# Cold Shock Domain Minibinder: Mutation Self-Test

The target is a cold shock domain-containing protein from Cereibacter sphaeroides.

Target sequence: MATGTVKWFNNTKGIGYITLAGSGHDIFVYLSMRERLDIGSIEAGQSVTFDICRDGSGRDAATAVTVSNVSANGAELP

Starting minibinder sequence: NNEEEEEEEERISALMNNLMSIIEQQDDEEFRKIFRPVYRRVKSYVRKMKKKGRKPPADVQLFYAFLEEEEEKMKQN

A model of the two together, with the target as the first chain:
Amino acid sequence: MATGTVKWFNNTKGIGYITLAGSGHDIFVYLSMRERLDIGSIEAGQSVTFDICRDGSGRDAATAVTVSNVSANGAELP
Amino acid sequence: NNEEEEEEEERISALMNNLMSIIEQQDDEEFRKIFRPVYRRVKSYVRKMKKKGRKPPADVQLFYAFLEEEEEKMKQN
């Protein structure tokens, strides 16, 4: 499980990039229509958690994305 | 051979990068123009890799899933 910040995301097509925390590398992300229904819209600048699919080629991708801006110690307005 | 496979992977990467740039720009006209050629090339590559018992890079695998979803949406219209 990894964390990063959404670089850009096209909510109509469900595709975009996340900037990986620490390294600053951009990670490709695609969310199916069903996955988008579960998590709602994604906006640039949001903090997210995700699984990284690595195959050793250096061409990683993100799956199982969740928005990690929970209000446990900070307010996120409804 | 390895040289041909590396060249094809680079070509697929270039196609993906180009389409992703078009999506970022929200240029729907250009997207419609190039979608089908990109889809055909990526599909051919994925099928070739499957016949060899190999997997494409992780980002290409998910990119192909995106292409399949988009193709399905176009068939319903």
């Amino acid at each position: 499980m990894a964390t990063g910040t959404v670089k850009w995301f096209n909510n109509t097509k469900g595709i975009g990039y996340i900037t990986l925390a620490g390294s600053g590398h951009d990670i490709f992300v695609y969310l199916s229509m069903r996955e988008r229904l579960d998590i709602g819209s994604i906006e640039a600048g949001q903090s997210v958690t995700f699984d990284i699919c690595r195959d050793g080629s250096g061409r990683d991708a993100a799956t199982a994305v969740t928005v990690s801006n929970v209000s446990a110690n900070g307010a996120e307005l409804p | 051979n390895n040289e041909e496979e590396e060249e094809e992977e680079e070509r697929i990467s270039a196609l993906m990068n180009n389409l992703m740039s078009i999506i970022e720009q929200q240029d729907d006209e250009e997207f419609r123009k190039i979608f089908r050629p990109v889809y055909r090339r990526v599909k051919s590559y994925v099928r070739k890799m499957k016949k060899k018992g190999r997997k494409p890079p992780a980002d290409v695998q998910l990119f192909y899933a995106f292409l399949e979803e988009e193709e399905e949406k176009m068939k319903q219209n």

Structures and outcomes alike are computed, not measured: each verdict reflects how favorably a structure prediction model rates that variant's interface.

## 1. M16->T with A65->S

Problem: In the starting design, M16 on helix 1 lies against the target's F28, and A65 on helix 3 sits against the target's Y30. What happens when both become small polar residues?

Solution: The mutant is predicted to be harmful, so neither mutation is kept. T16 leaves F28 and only grazes the target's R59, while S65 stays beside Y30. Threonine is shorter and more polar than methionine, which probably suits an aromatic neighbor less well, though the two mutations are not separated.

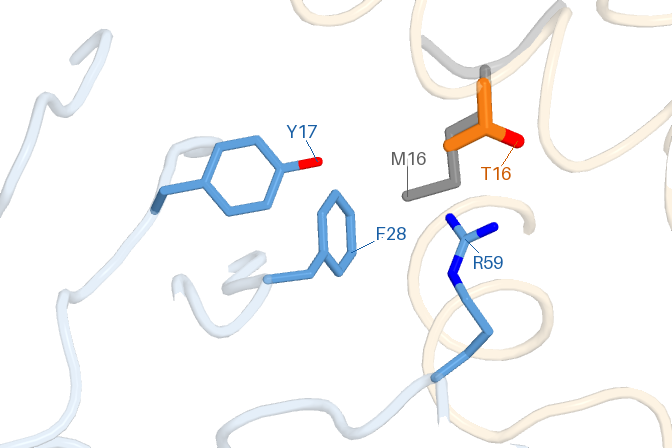
Close-up of M16->T, with the old side chain in gray, the new one in orange and the target's Y17, F28 and R59 in blue. Throughout, dashed lines are the polar contacts of just the one model drawn; the text follows the consensus of the predictions, so the two can differ.

## 2. F66->T with E70->W

Problem: F66 on helix 3 touches the target's K13, I15 and Y30. One turn along, E70 comes only loosely near K13. Can a smaller residue at 66 pair with a large aromatic one at 70?

Solution: This pair is predicted to be harmful, and the starting design remains the running best. T66 loses K13 but keeps I15 and Y30, while W70 gains K13 and I15. Those gains don't rescue the mutant; one possible reason is the loss of E70's negative charge near the positive K13.

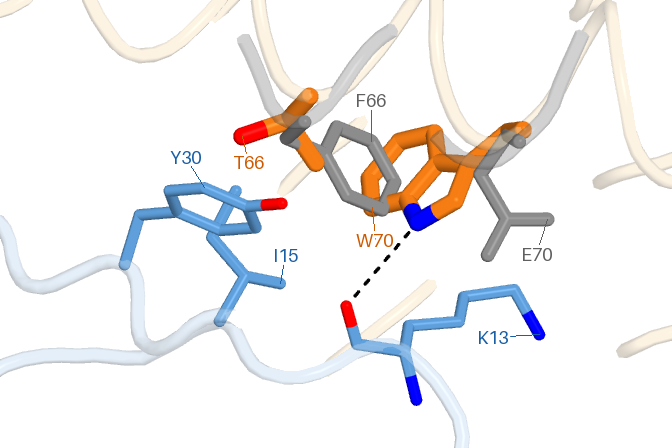
Close-up of F66->T and E70->W, with the target's K13, I15 and Y30.

## 3. F31->N with A65->L

Problem: F31 on helix 2 rests on the target's K13, and A65 faces the target's Y30. How does the interface respond to a polar residue at 31 and a bulkier nonpolar one at 65?

Solution: The change is predicted to be harmless, with no gain to carry forward. N31 nearly loses K13, and the binder's D28 drops its salt bridge to that lysine, but E70 forms one instead. That swap may be why the mutant holds level. L65 still meets Y30.

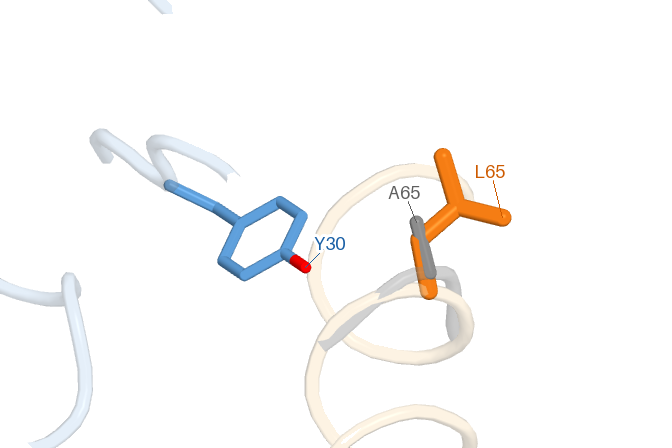
Close-up of A65->L, with the target's Y30.

## 4. F63->E with E69->L

Problem: F63 on helix 3 lies against the target's F28. Further along, E69 hydrogen-bonds to the target's Y30 and to the backbone of M33, and forms a salt bridge with R36. What if the nonpolar and acidic characters are exchanged?

Solution: The exchange is predicted to be strongly harmful and is dropped. E63 finds a hydrogen bond to the target's Y17, yet L69 retains only its contact with Y30. A likely factor is that leucine cannot replace the charge and hydrogen bonding of E69, although E63 may contribute too.

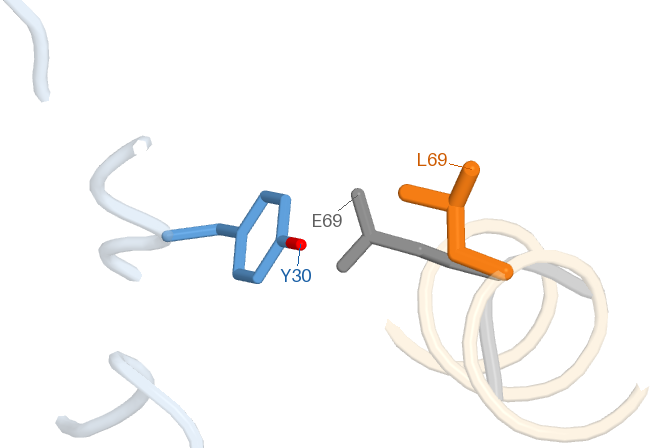
Close-up of E69->L, with the old binder laid onto the new pose and the target's Y30 shown.

## 5. E9->R with E24->Q

Problem: Both residues are on helix 1. E9 is at the fringe near the target's R59, and E24 touches the target's W8. Do their negative charges matter?

Solution: Removing them is predicted to be harmless, so the running best is unchanged. R9 shifts to a faint contact with the target's S57, and Q24 stays against W8. The likely reading is that neither position relies on its charge, even though E69's salt bridge to R36 disappears in this model.

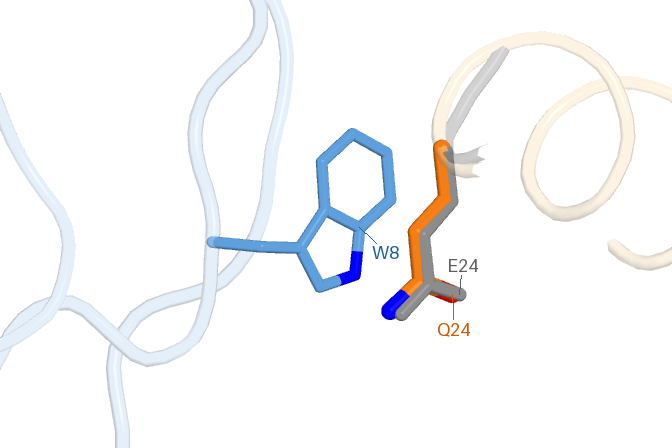
Close-up of E24->Q, with the target's W8.

## 6. D28->F with F66->L

Problem: D28 on helix 2 forms a salt bridge with the target's K13, which F66 also touches. What follows if the acid becomes aromatic and F66 becomes leucine?

Solution: The mutant is predicted to be strongly harmful and is not kept. The model cannot place it reliably on the target, so its new contacts can't be read. Losing the negative charge opposite K13 is a plausible cause, but the leucine is not ruled out.

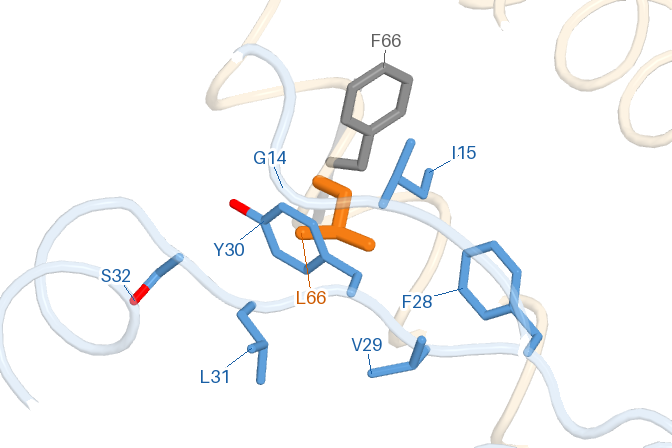
Close-up of F66->L, with the variant laid onto the earlier design's pose beside target residues including I15, F28 and Y30.

## 7. D28->E with F66->Q

Problem: The same two positions change again, now to a longer acid at 28 and a polar amide at 66. Does the interface tolerate them?

Solution: These mutations are predicted to be harmless, but they don't displace the running best. E28 preserves the salt bridge to the target's K13. Q66 still touches K13, I15 and Y30 and adds a hydrogen bond to K13's backbone. Keeping an acid at 28 probably helps the mutant hold level.

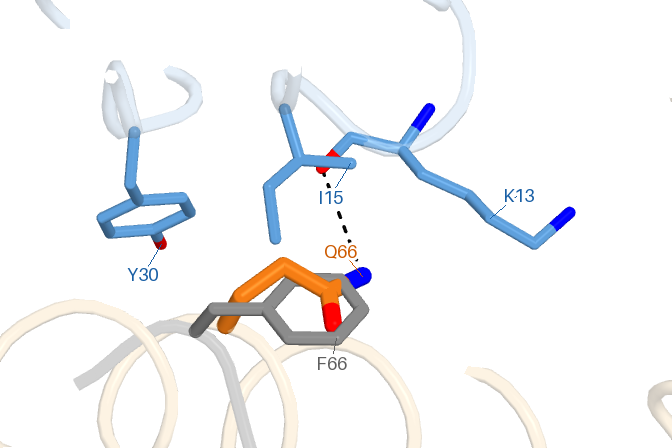
Close-up of F66->Q, with the target's K13, I15 and Y30.

## 8. S13->W with A65->F

Problem: S13 on helix 1 hydrogen-bonds to the target's R59, while A65 sits against the target's Y30. Can two large aromatics fit here?

Solution: They are predicted to be harmless, and the starting design still leads. W13 trades the hydrogen bond for broad contact with R59, and F65 remains against Y30. The new surface contact may offset the lost hydrogen bond, along with the contact that the binder's P57 gives up.

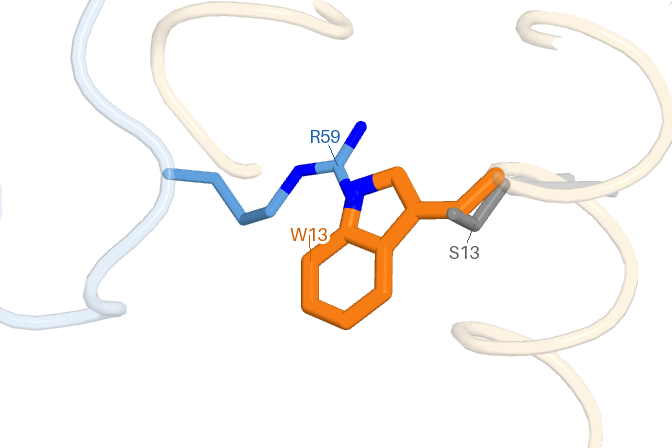
Close-up of S13->W, with the target's R59.

## 9. M16->Q with F66->I

Problem: M16 lies on the target's F28, and F66 spans K13, I15 and Y30. What do a polar residue at 16 and a branched aliphatic one at 66 do?

Solution: Together they are predicted to be strongly harmful, and both are discarded. Q16 is left with a weak touch on F28. I66 loses K13 but reaches F28, and the binder's A65 moves off Y30. Glutamine's polarity is probably a poor match for F28, though I66 may share the blame.

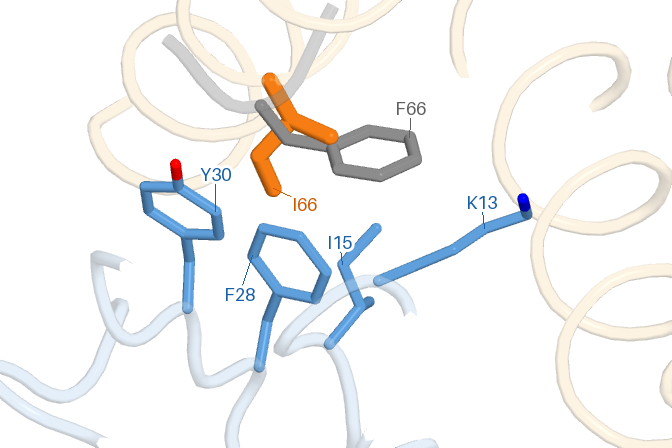
Close-up of F66->I, with the target's K13, I15, F28 and Y30.

## 10. F63->I with E70->T

Problem: F63 meets the target's F28, and E70 is near the target's K13. What if the first loses its ring and the second its charge?

Solution: The pair is predicted to be harmful and isn't carried forward. I63 still touches F28, but T70 has no lasting contact with the target, and M16 comes away from F28. Isoleucine cannot offer the aromatic surface of phenylalanine, which may be part of the cost.

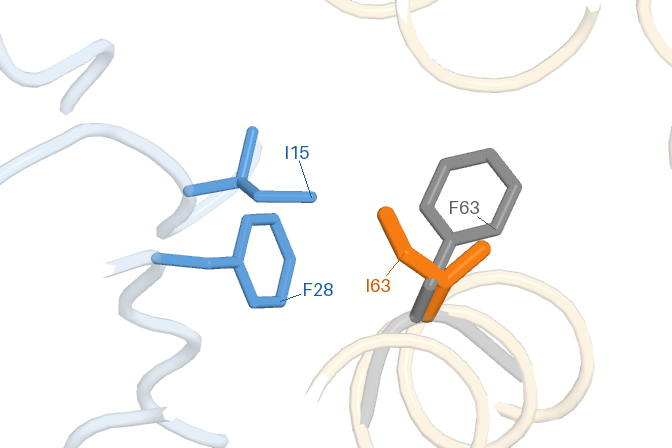
Close-up of F63->I, with the target's I15 and F28.

## 11. E24->K with F66->A

Problem: E24 lies beside the target's W8, and F66 covers K13, I15 and Y30. How does the design fare with a reversed charge at 24 and a much smaller side chain at 66?

Solution: The mutant is predicted to be helpful, and both mutations enter the running best. K24 keeps its place against W8. A66 retains I15 and Y30 but gives up K13, which E70 now covers. The contacts don't fully explain the gain, nor show which mutation supplies it.

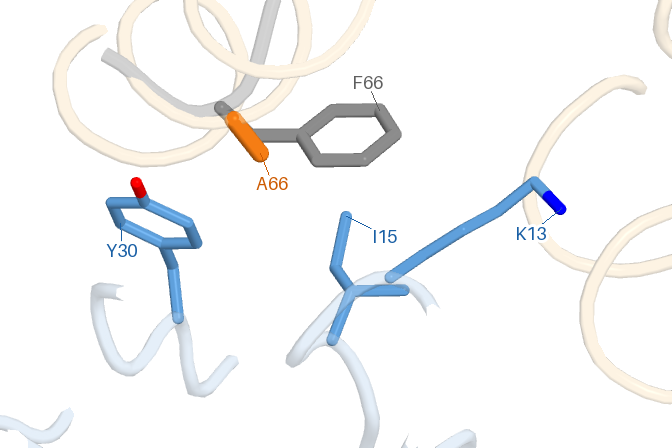
Close-up of F66->A, with the target's K13, I15 and Y30.

## 12. K24->E with L62->E

Problem: Position 24 now returns to its original glutamate, while L62 on helix 3, which touches the target's F28 and T63, also becomes acidic. Does the running best lose its edge?

Solution: The mutations are predicted to be harmless, so K24 and L62 stay. E24 still lies against the target's W8, and E62 touches F28 and A61. Neither site seems to depend strongly on its charge, though the pairing could hide opposing effects.

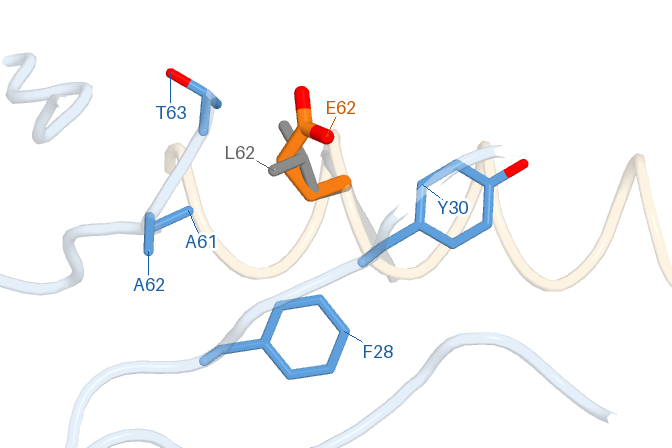
Close-up of L62->E, with the target's F28, Y30, A61, A62 and T63.

## 13. D59->S with E70->D

Problem: The binder's D59 on helix 3 has a salt bridge and a backbone-to-backbone hydrogen bond with the target's R59, and also touches F28. E70 rests on the target's K13. Can D59 lose its charge while E70 is shortened?

Solution: That combination is predicted to be strongly harmful, and the running best stands. S59 keeps every listed contact except the salt bridge, while D70 pulls back from K13. The missing charge opposite R59 is a likely cause, with the shorter acid at 70 a possible second.

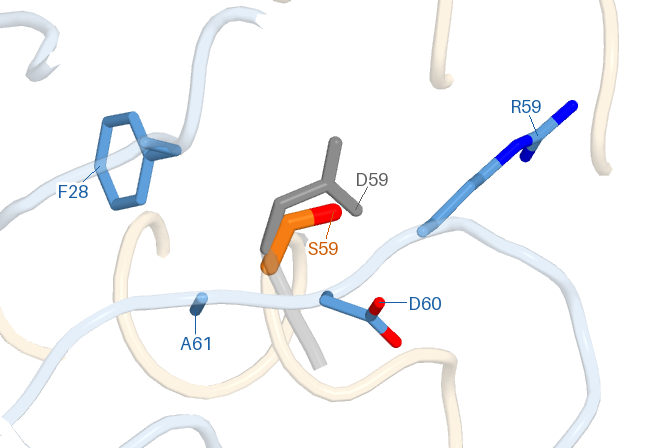
Close-up of D59->S, with the target's F28, R59, D60 and A61.

## 14. D59->E with E69->Q

Problem: The binder's D59 pairs with the target's R59, and E69 with the target's R36. What if the first acid grows longer and the second becomes neutral?

Solution: The mutant is predicted to be harmful and is rejected. E59 retains its charge but not the salt bridge, and Q69 keeps the hydrogen bond to Y30 while losing its link to R36. The loss of both charge pairings probably matters; their separate costs are unknown.

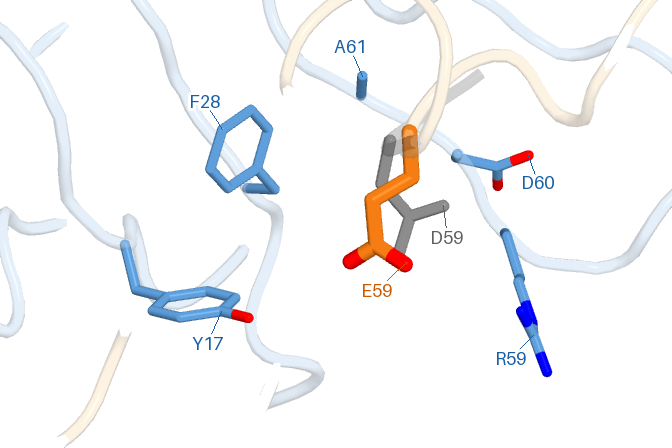
Close-up of D59->E, with the target's Y17, F28, R59, D60 and A61.

## 15. F31->Y with L62->I

Problem: F31 contacts the target's K13, and L62 touches F28 and T63. Both mutations are modest in size. Are they interchangeable with the originals?

Solution: They are predicted to be harmful, leaving the running best as it was. Y31 still meets K13, and I62 touches F28, Y30 and A61. E70 leaves K13, but E69 gains contacts, so the contacts don't clearly explain the decline.

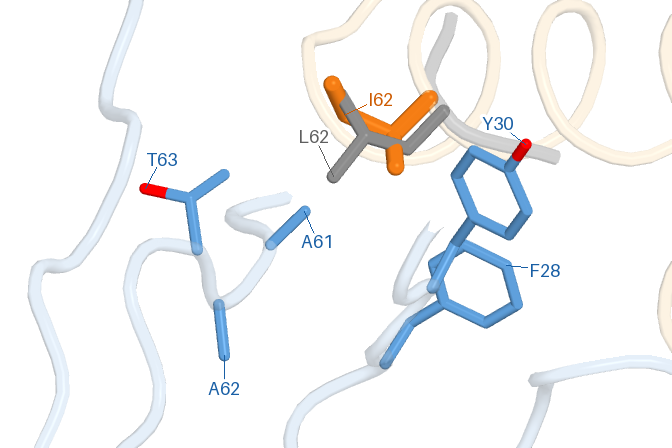
Close-up of L62->I, with the target's F28, Y30, A61, A62 and T63.

## 16. F31->L with A65->S

Problem: F31 sits on the target's K13, and A65 on Y30. What does an aliphatic residue at 31 do alongside a polar one at 65?

Solution: The result is predicted to be strongly harmful, and neither mutation is retained. The binder shifts on the target, and neither L31 nor S65 keeps a steady contact. Losing the aromatic ring at 31 may contribute, but the shift makes it impossible to assign blame.

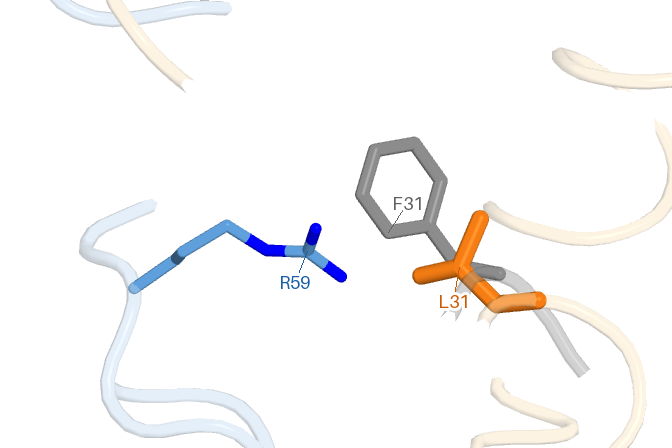
Close-up of F31->L, with the old binder laid onto the new pose and the target's R59 shown.

## 17. S13->I with A58->P

Problem: S13 hydrogen-bonds to the target's R59. A58, at the start of helix 3, touches C53 and D60 and makes backbone hydrogen bonds to D55 and R59. What if a nonpolar residue and a proline take over?

Solution: The pair is predicted to be helpful, and both mutations join the running best. I13 lies against R59, while P58 gives up the hydrogen bonds but touches C53, R54, D55 and D60. Proline's larger side chain probably aids that wider contact, though the gain can't be assigned to either mutation.

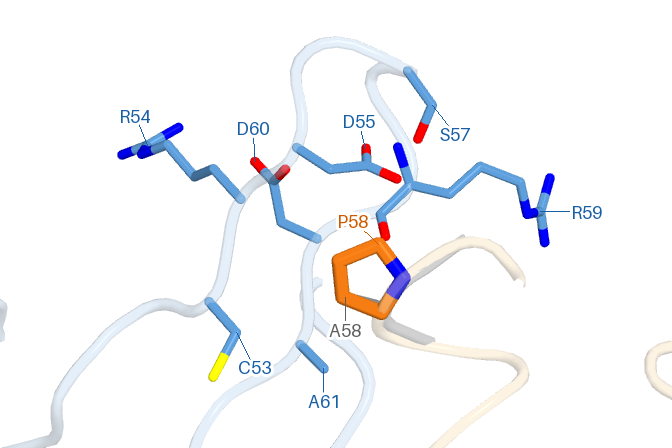
Close-up of A58->P, with target residues including C53, R54, D55, R59 and D60.

## 18. D28->N with F31->R

Problem: D28 pairs with the target's K13, and F31 lies against the same lysine. What happens when the acid becomes neutral and the aromatic becomes positively charged?

Solution: This mutant is predicted to be strongly harmful, so it is not adopted. The model gives no trustworthy placement, and no new contacts can be read. Removing a negative charge and adding a positive one near K13 is probably unfavorable.

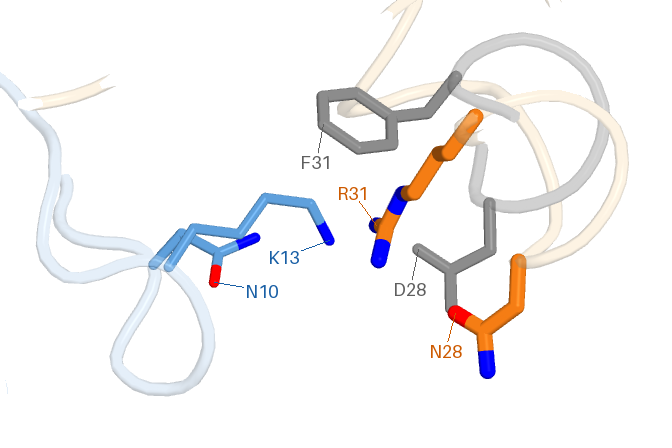
Close-up of D28->N and F31->R, with the variant laid onto the earlier design's pose and the target's N10 and K13 shown.

## The final design

The overall best is the running best after S13->I and A58->P, which also carries E24->K and F66->A. It is predicted to be far better than the starting design, with a confidently modelled interface.

Final minibinder sequence: NNEEEEEEEERIIALMNNLMSIIKQQDDEEFRKIFRPVYRRVKSYVRKMKKKGRKPPPDVQLFYAALEEEEEKMKQN

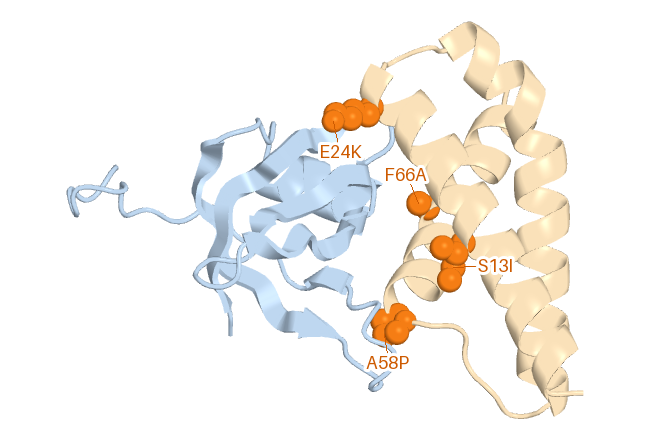
The whole final complex, with the target in pale blue, the binder in pale orange and the side chains that differ from the start as orange spheres.

## What this target wants from a binder

The predictions favor a nonpolar face on helices 1 and 3 and acids placed opposite the target's basic residues. M16, M20 and F63 meet the target's F28, and I23 lies against W8, N10, K13 and I15. Polar replacements at 16 and both replacements at 63 appear only in harmful mutants, so M16 and F63 are the safer choices.

An acid at 28 suits K13, D59 suits R59, and E69 suits Y30 and R36. Avoid neutralizing these acids; at 59, even the longer glutamate comes with a loss. E70 near K13 also looks worth keeping, since all its replacements sit in harmful pairs.

Other positions are more flexible. Position 24 accepts acidic, neutral or basic residues beside W8, position 13 accepts large nonpolar ones against R59, and position 65 tolerates leucine or phenylalanine against Y30. A58->P and F66->A appear in helpful pairs, but 66 follows no simple size rule: threonine is also small, yet its pair is harmful. Because every mutant combines two mutations, these single-position lessons remain tentative.